The target was a YdhG-like domain-containing protein from Bacteroides reticulotermitis.

Target sequence: MITTDQYYTKFEEPLKGALLALRTYILHTDPAIREGVRYKIPFFYYKEWRLAFLWVKKKNIILGIISDYRLCPDGSKKDGMRMITIDPNEDFEIEIISRELNKQIALYKEASIQS

Starting minibinder sequence: QERRFAREIMEAAADFIIEMLRRGSDDIFDRIDDLFDRRVVSDPNGPLSKDTQRRLQSAILDMLFELDDVLDRLSEEELRRLAEERIDRFFRR

Structure prediction before any mutation:
Amino acid sequence: MITTDQYYTKFEEPLKGALLALRTYILHTDPAIREGVRYKIPFFYYKEWRLAFLWVKKKNIILGIISDYRLCPDGSKKDGMRMITIDPNEDFEIEIISRELNKQIALYKEASIQS
Amino acid sequence: QERRFAREIMEAAADFIIEMLRRGSDDIFDRIDDLFDRRVVSDPNGPLSKDTQRRLQSAILDMLFELDDVLDRLSEEELRRLAEERIDRFFRR
């Protein structure tokens, strides 16, 4: 199993730089965000909740923004995960990414308060 | 018809996920993507809209997370039952 730092260094540009930039944006969205590795890719967690992953598919990056299934105890949720395809050769949509991350974190904050 | 095909895909994904998790496979994201590409994306005349494909892919990954969270606590038969319950919920509405 590779470490998180080793995951990023294995890629050539432009993927490496784009991945490192996305990692930084995600980690800086909230001080409670932590990084790990699962399924050979980086996963990001807000406390106990899955928040996001970065997955390289061919020459693109898939940023998955996760709504953890545990938010919906009856299991009726139909839309949870948002997947954003990022071309590492182009500017990525920071405003969209930031909005989706903060929306999901707000849901996790509310769920934690009411428990 | 479209709903039946989508359900067949989720059933196949559930069986695949359980097998991969119990074997301790660590490349499961790439392998799920290969299954989805082969069965769903690569068929230009397939019955699923792009919106349904997107929802299905998201549901399959949620199923992976749930099954992985309980993998060490449940038997294979219990895992299969949990997967079926999640599939039922996906298609309920």

All structures and outcomes described here were computed from models of the interface, and none was measured.

According to the prediction, D26E/F65K/D68G made the binder far worse at holding the target than its parent, the starting design. In the parent, D26 and D68 formed salt bridges with target K40 and R38, respectively, while F65 on helix 3 lay among target Y39, F43, R50, I66, Y69 and M81. The mutant could not be placed reliably. A lysine in that largely hydrophobic patch, beside an arginine, was a plausible cause, although the other replacements may have contributed.

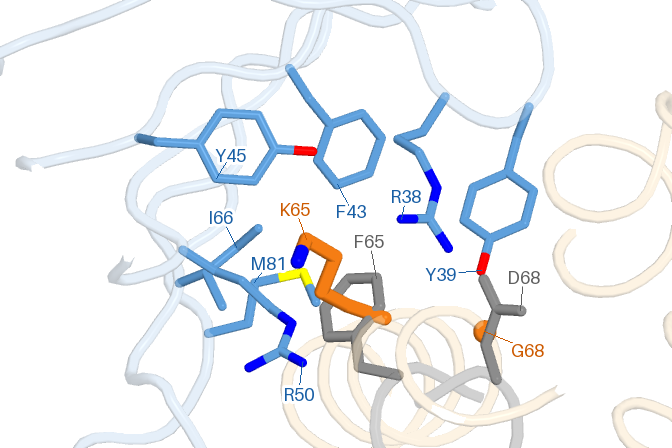
F65K and D68G near target R38, Y39, F43 and R50, with old side chains in gray, new ones in orange and target residues in blue. Only one of the repeated predictions is pictured each time, with dashes for its possible hydrogen bonds; the description keeps to bonds found in a majority of the models.

The E66M/D69Y mutant was predicted to be about as able to bind as the parent. Binder M66 rested against target Y69, as the glutamate had. The new tyrosine gave up the aspartate's salt bridge to target R50 and hydrogen bond to target Y69, and instead lay against both residues and R70. Added packing may have offset the lost polar bonds.

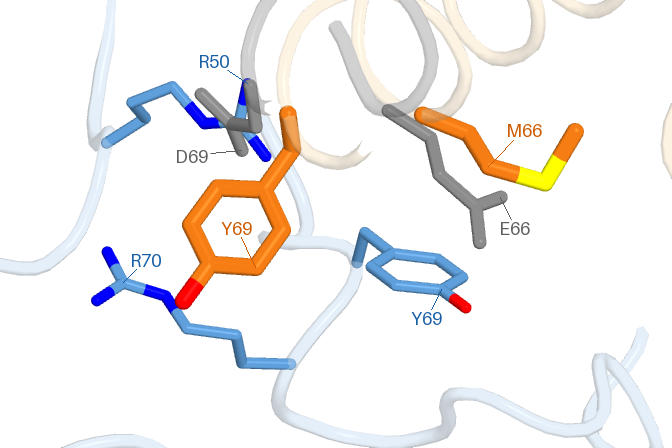
D69Y and E66M beside target R50, Y69 and R70.

Once F29R/F65E was made, the modelled interaction was severely undermined. F29, on binder helix 2, had nestled among target Y39, I41, F43, F53 and W55, next to the patch covered by binder F65. With both rings replaced by charged groups, no trustworthy binding mode emerged, probably because burying charge on such a nonpolar surface is costly.

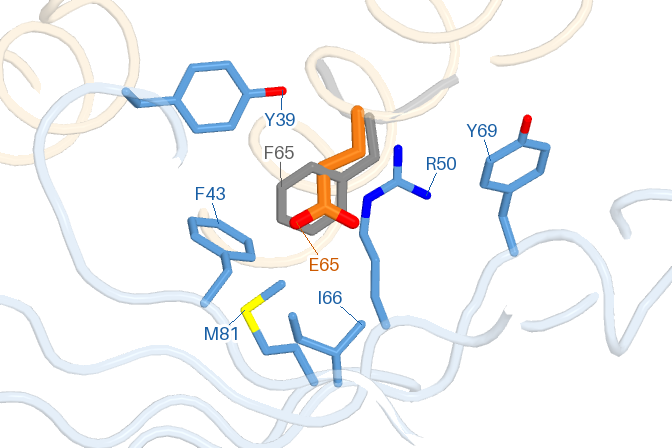
F65E, overlaid on the parent's pose, with target Y39, F43, R50, I66, Y69 and M81.

In the prediction, D33E/L61F/R92M made the binder no better or worse at holding the target. E33 kept the contact with target W55 and the salt bridge to K57, and F61 met target M81 and M83 as the leucine had. Binder R92 had only grazed the target, so there was little to lose when M92 made no lasting contact.

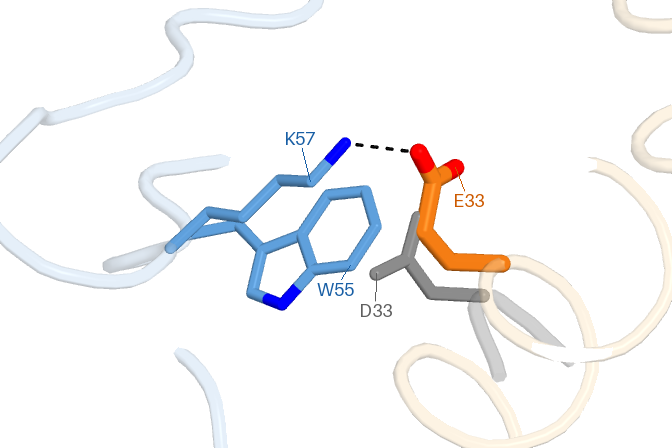
D33E beside target W55 and K57.

The F29I/E66I mutant was expected to bind about as well as the parent. Binder I29 no longer reached target F43 or F53 but still met Y39, I41 and W55, suggesting that a smaller hydrophobe could serve here. The isoleucine at binder position 66 took over the glutamate's contact with target Y69.

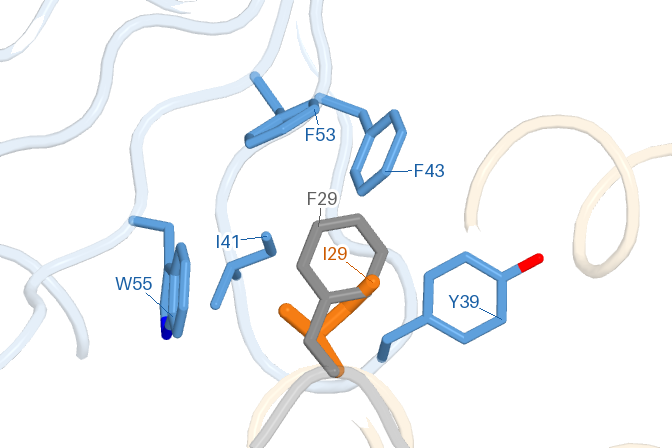
F29I among target Y39, I41, F43, F53 and W55.

With D33G/Q57L in place, the predicted interaction was strengthened, and this mutant became the parent. G33 lost the salt bridge to target K57 and only brushed W55. L57 lay on target M83, as the glutamine had, and binder D26 gained a main-chain hydrogen bond with target K40. Leucine may have been the better partner for methionine, or removing a carboxylate beside tryptophan may have helped, but neither replacement was tested alone.

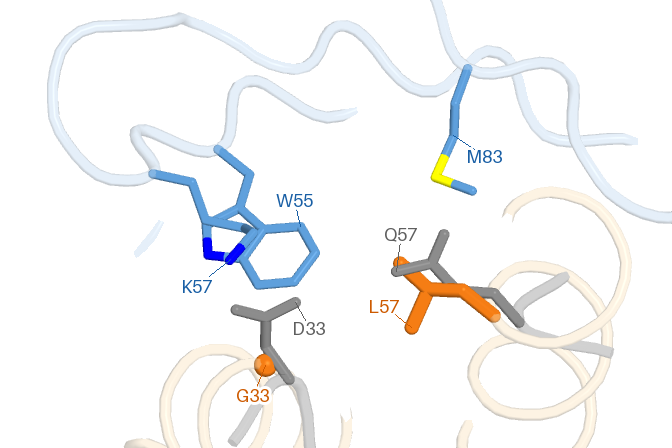
D33G and Q57L with target W55, K57 and M83.

According to the prediction, F29L/L57V/D69T made the binder worse at holding the target. L29 lost target F43 and F53, V57 stayed on target M83, and T69 offered target R50 a hydrogen bond in place of a salt bridge. Isoleucine at position 29 had shed the same contacts without evident cost, so leucine's shape, the smaller valine or the missing charge could have been responsible.

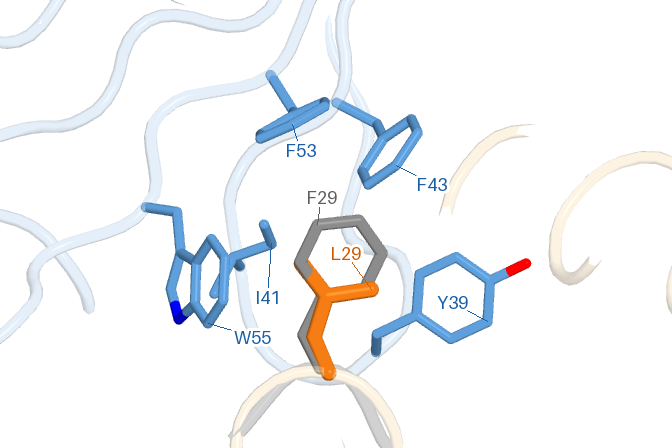
F29L among target Y39, I41, F43, F53 and W55.

The E66V/D68N mutant was modelled as no more or less able to bind than the parent. V66 remained against target Y69. N68 gave up the salt bridge to target R38 but hydrogen-bonded to both R38 and Y39, so a neutral polar group appeared sufficient there.

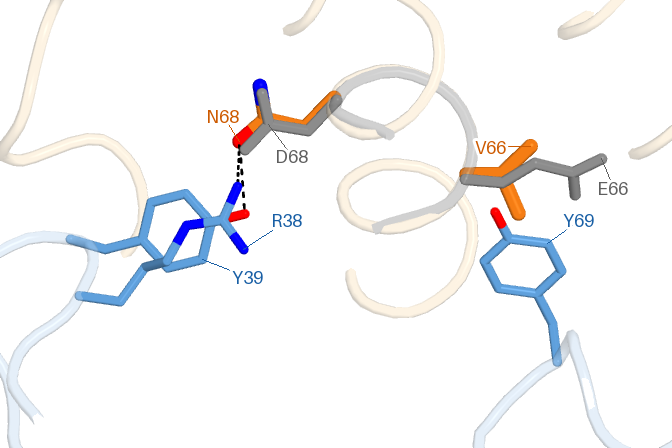
D68N and E66V beside target R38, Y39 and Y69.

Once L61I/D62Y/R89K was made, the computed interaction stayed much as in the parent. I61 still touched target M81, and K89 formed a salt bridge with target D74. Where binder D62 had hardly reached the surface, Y62 hydrogen-bonded to the backbone of target S67 and spread over Y69, G75, S76, G80 and M81. The contacts did not explain why this wider footprint brought no gain.

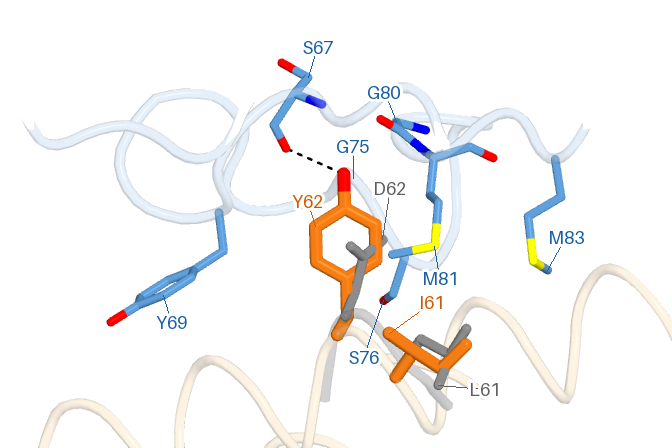
D62Y and L61I with target S67, Y69, G75, S76, G80, M81 and M83.

By the prediction, D30N/F90L left the binder's hold on the target about the same. The amide of N30 preserved the hydrogen bond to target W55, which evidently needed no charge. Position 90, on binder helix 4, had no consistent target contact with either side chain.

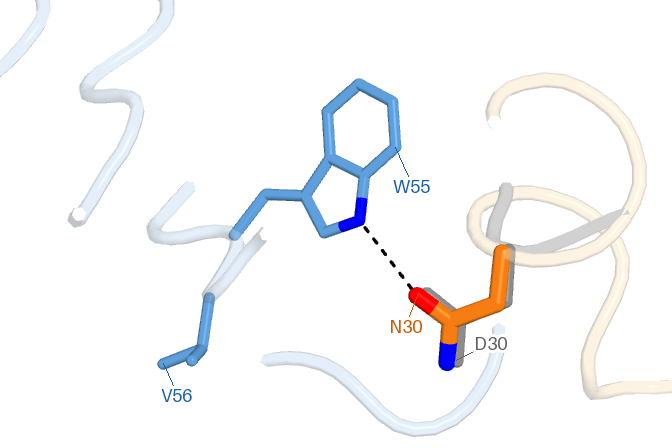
D30N beside target W55 and V56.

The D26Q/E66D mutant was predicted to be roughly as able to bind as the parent. In the binder's loop, Q26 still leaned on target K40 but lost the salt bridge and main-chain hydrogen bond, while D66 stayed on target Y69. Either those bonds mattered little, or new contacts such as binder L57 against target W55 compensated.

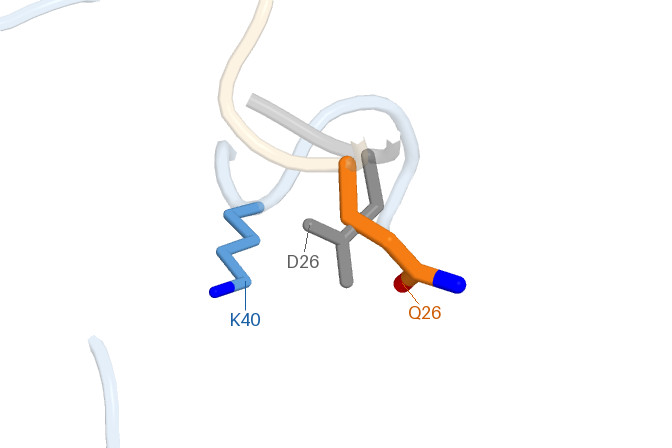
D26Q beside target K40.

After L61I/R92E, the modelled interaction was preserved at about the parent's level. I61 reached target F53 and M83 as well as M81, while binder position 92 remained out of regular contact. Position 61 thus seemed to accept sizeable hydrophobes of various shapes.

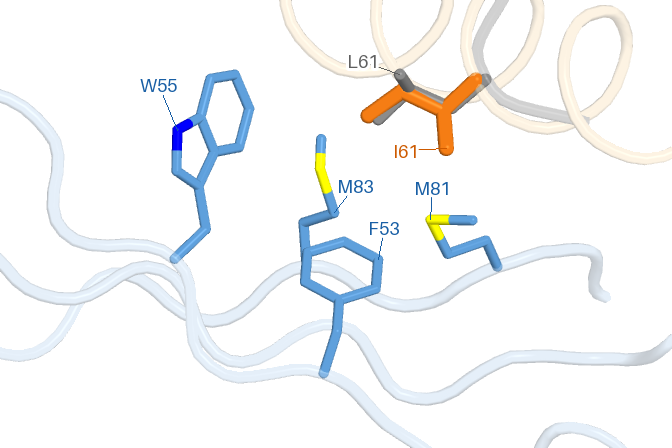
L61I with target F53, W55, M81 and M83.

According to the prediction, F29Y/L61A/E66K weakened the binder's hold on the target. Y29 lost target F43, A61 still touched target M81, and K66 added a salt bridge to target D79. A hydroxyl in the hydrophobic site around position 29, or too little bulk at 61, could have outweighed the new ion pair, but their effects could not be separated.

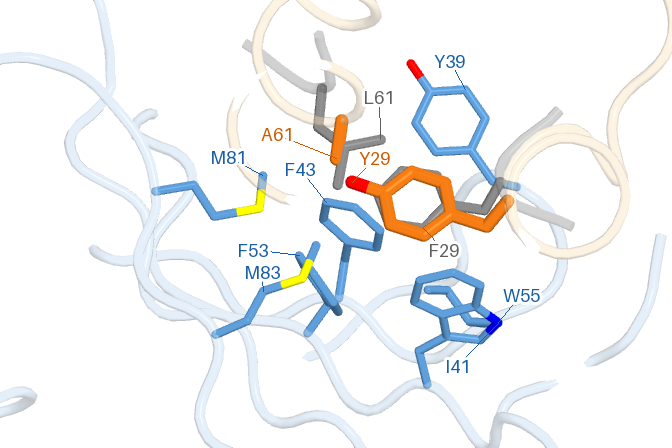
F29Y and L61A among target Y39, I41, F43, F53, W55, M81 and M83.

The F29I/R54L/E66R mutant was expected to be about as able to bind as the parent. I29 retained target Y39, I41, F43 and W55, again standing in for the ring. L54 only skimmed target M83 and T85, and R66 lay on target Y69, a contact that seemed indifferent to charge.

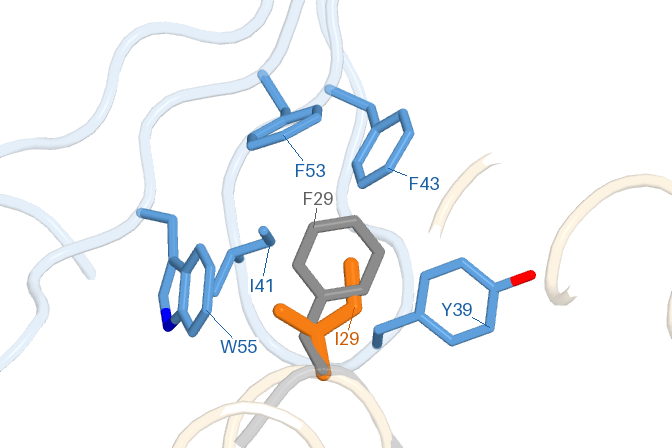
F29I with target Y39, I41, F43, F53 and W55.

Once I28V/F29D was made, the predicted interaction was greatly undermined. The binder adopted a different pose, in which D29 had no stable target contact and residue 28 had moved from target Y39 to M83. As with arginine at position 29, the likeliest reading was that the hydrophobic site would not accommodate a charge.

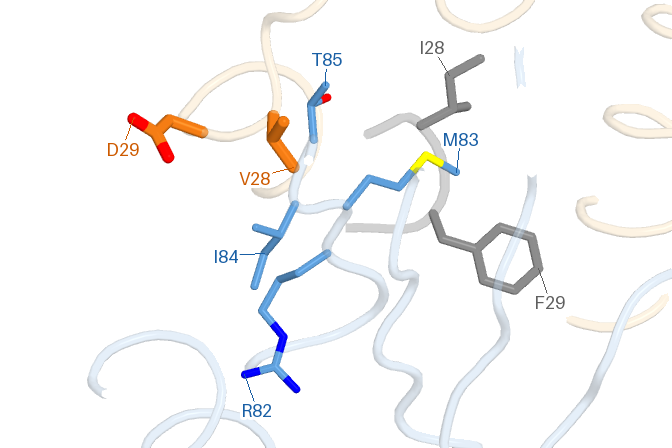
F29D and I28V, with the parent superposed on the mutant's pose, near target R82, M83, I84 and T85.

In the prediction, R54L/F65I/R93Q made the binder better at holding the target, and this mutant became the parent. I65 kept only target R50 from the phenylalanine's broad set of neighbours, while L54 and Q93 just grazed target T85 and K77, respectively. Elsewhere, binder D37 gained a salt bridge to target K58, and binder L57 and S58 settled against target W55 and M81, although hydrogen bonds to the target backbone at K40 and M81 were lost. The smaller residue at 65 may have let the helices seat differently, but the contacts did not single out a cause.

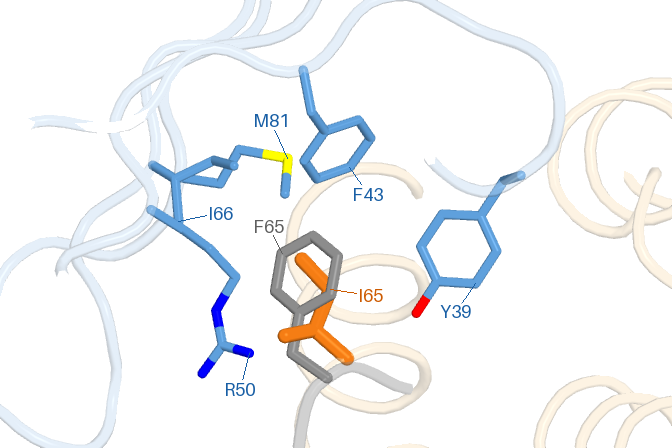
F65I with target Y39, F43, R50, I66 and M81.

The D37Y/I65V/D69S mutant was predicted to be less able to bind than this parent. Y37 lay against target K58 without the former salt bridges to K57 and K58. S69 still touched target Y69 but lost the hydrogen bond to it and the salt bridges to R38 and R50, and V65 scarcely reached the surface. Both lost charge pairing and looser packing were plausible causes.

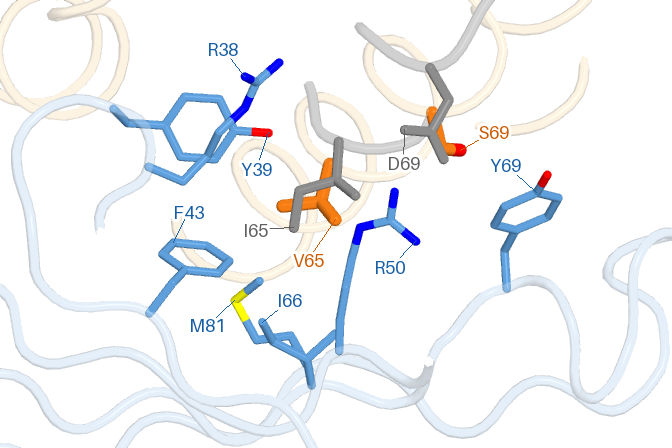
I65V and D69S with target R38, Y39, F43, R50, I66, Y69 and M81.

The best design overall carried D33G/R54L/Q57L/F65I/R93Q. Its interface was modelled with confidence, and it was predicted to bind far better than the starting design.

Final sequence: QERRFAREIMEAAADFIIEMLRRGSDDIFDRIGDLFDRRVVSDPNGPLSKDTQLRLLSAILDMLIELDDVLDRLSEEELRRLAEERIDRFFRQ

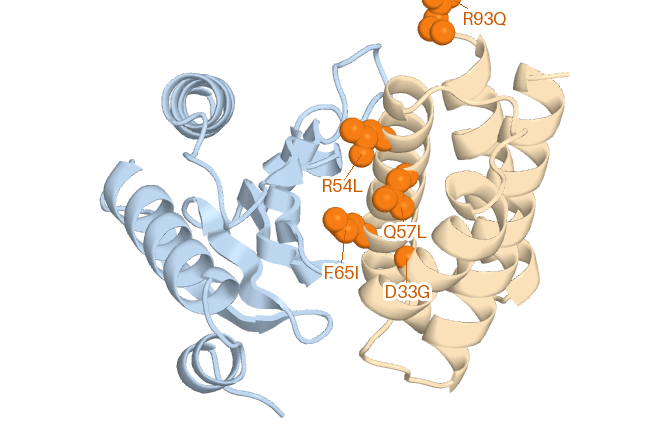
The final complex, with the target in pale blue, the binder in pale orange and side chains that differ from the start as orange spheres.

The predictions favored a hydrophobic centre with a polar, mostly acidic rim. Binder position 29 did best with phenylalanine or isoleucine against target Y39, I41 and W55. Leucine at 57 and leucine, isoleucine or phenylalanine at 61 suited the surface around target M81 and M83, while 65 accepted phenylalanine and, in the best design, isoleucine. Every mutant with a charge at 29 or 65 fared far worse. Leucine or tyrosine at 29, valine at 57 or 65, and alanine at 61 also appeared in poorer mutants, though always alongside other replacements.

At the rim, the predictions favored keeping binder D37 near target K57 and K58, and binder D69 near target R38 and R50. Tyrosine was tolerated at binder position 69, whereas serine and threonine accompanied losses. Neutral amides sufficed at binder positions 26, 30 and 68, the acid at 33 was dispensable, and 66 accepted widely varied side chains. Extra peripheral contacts from 62 and 89 brought no predicted gain.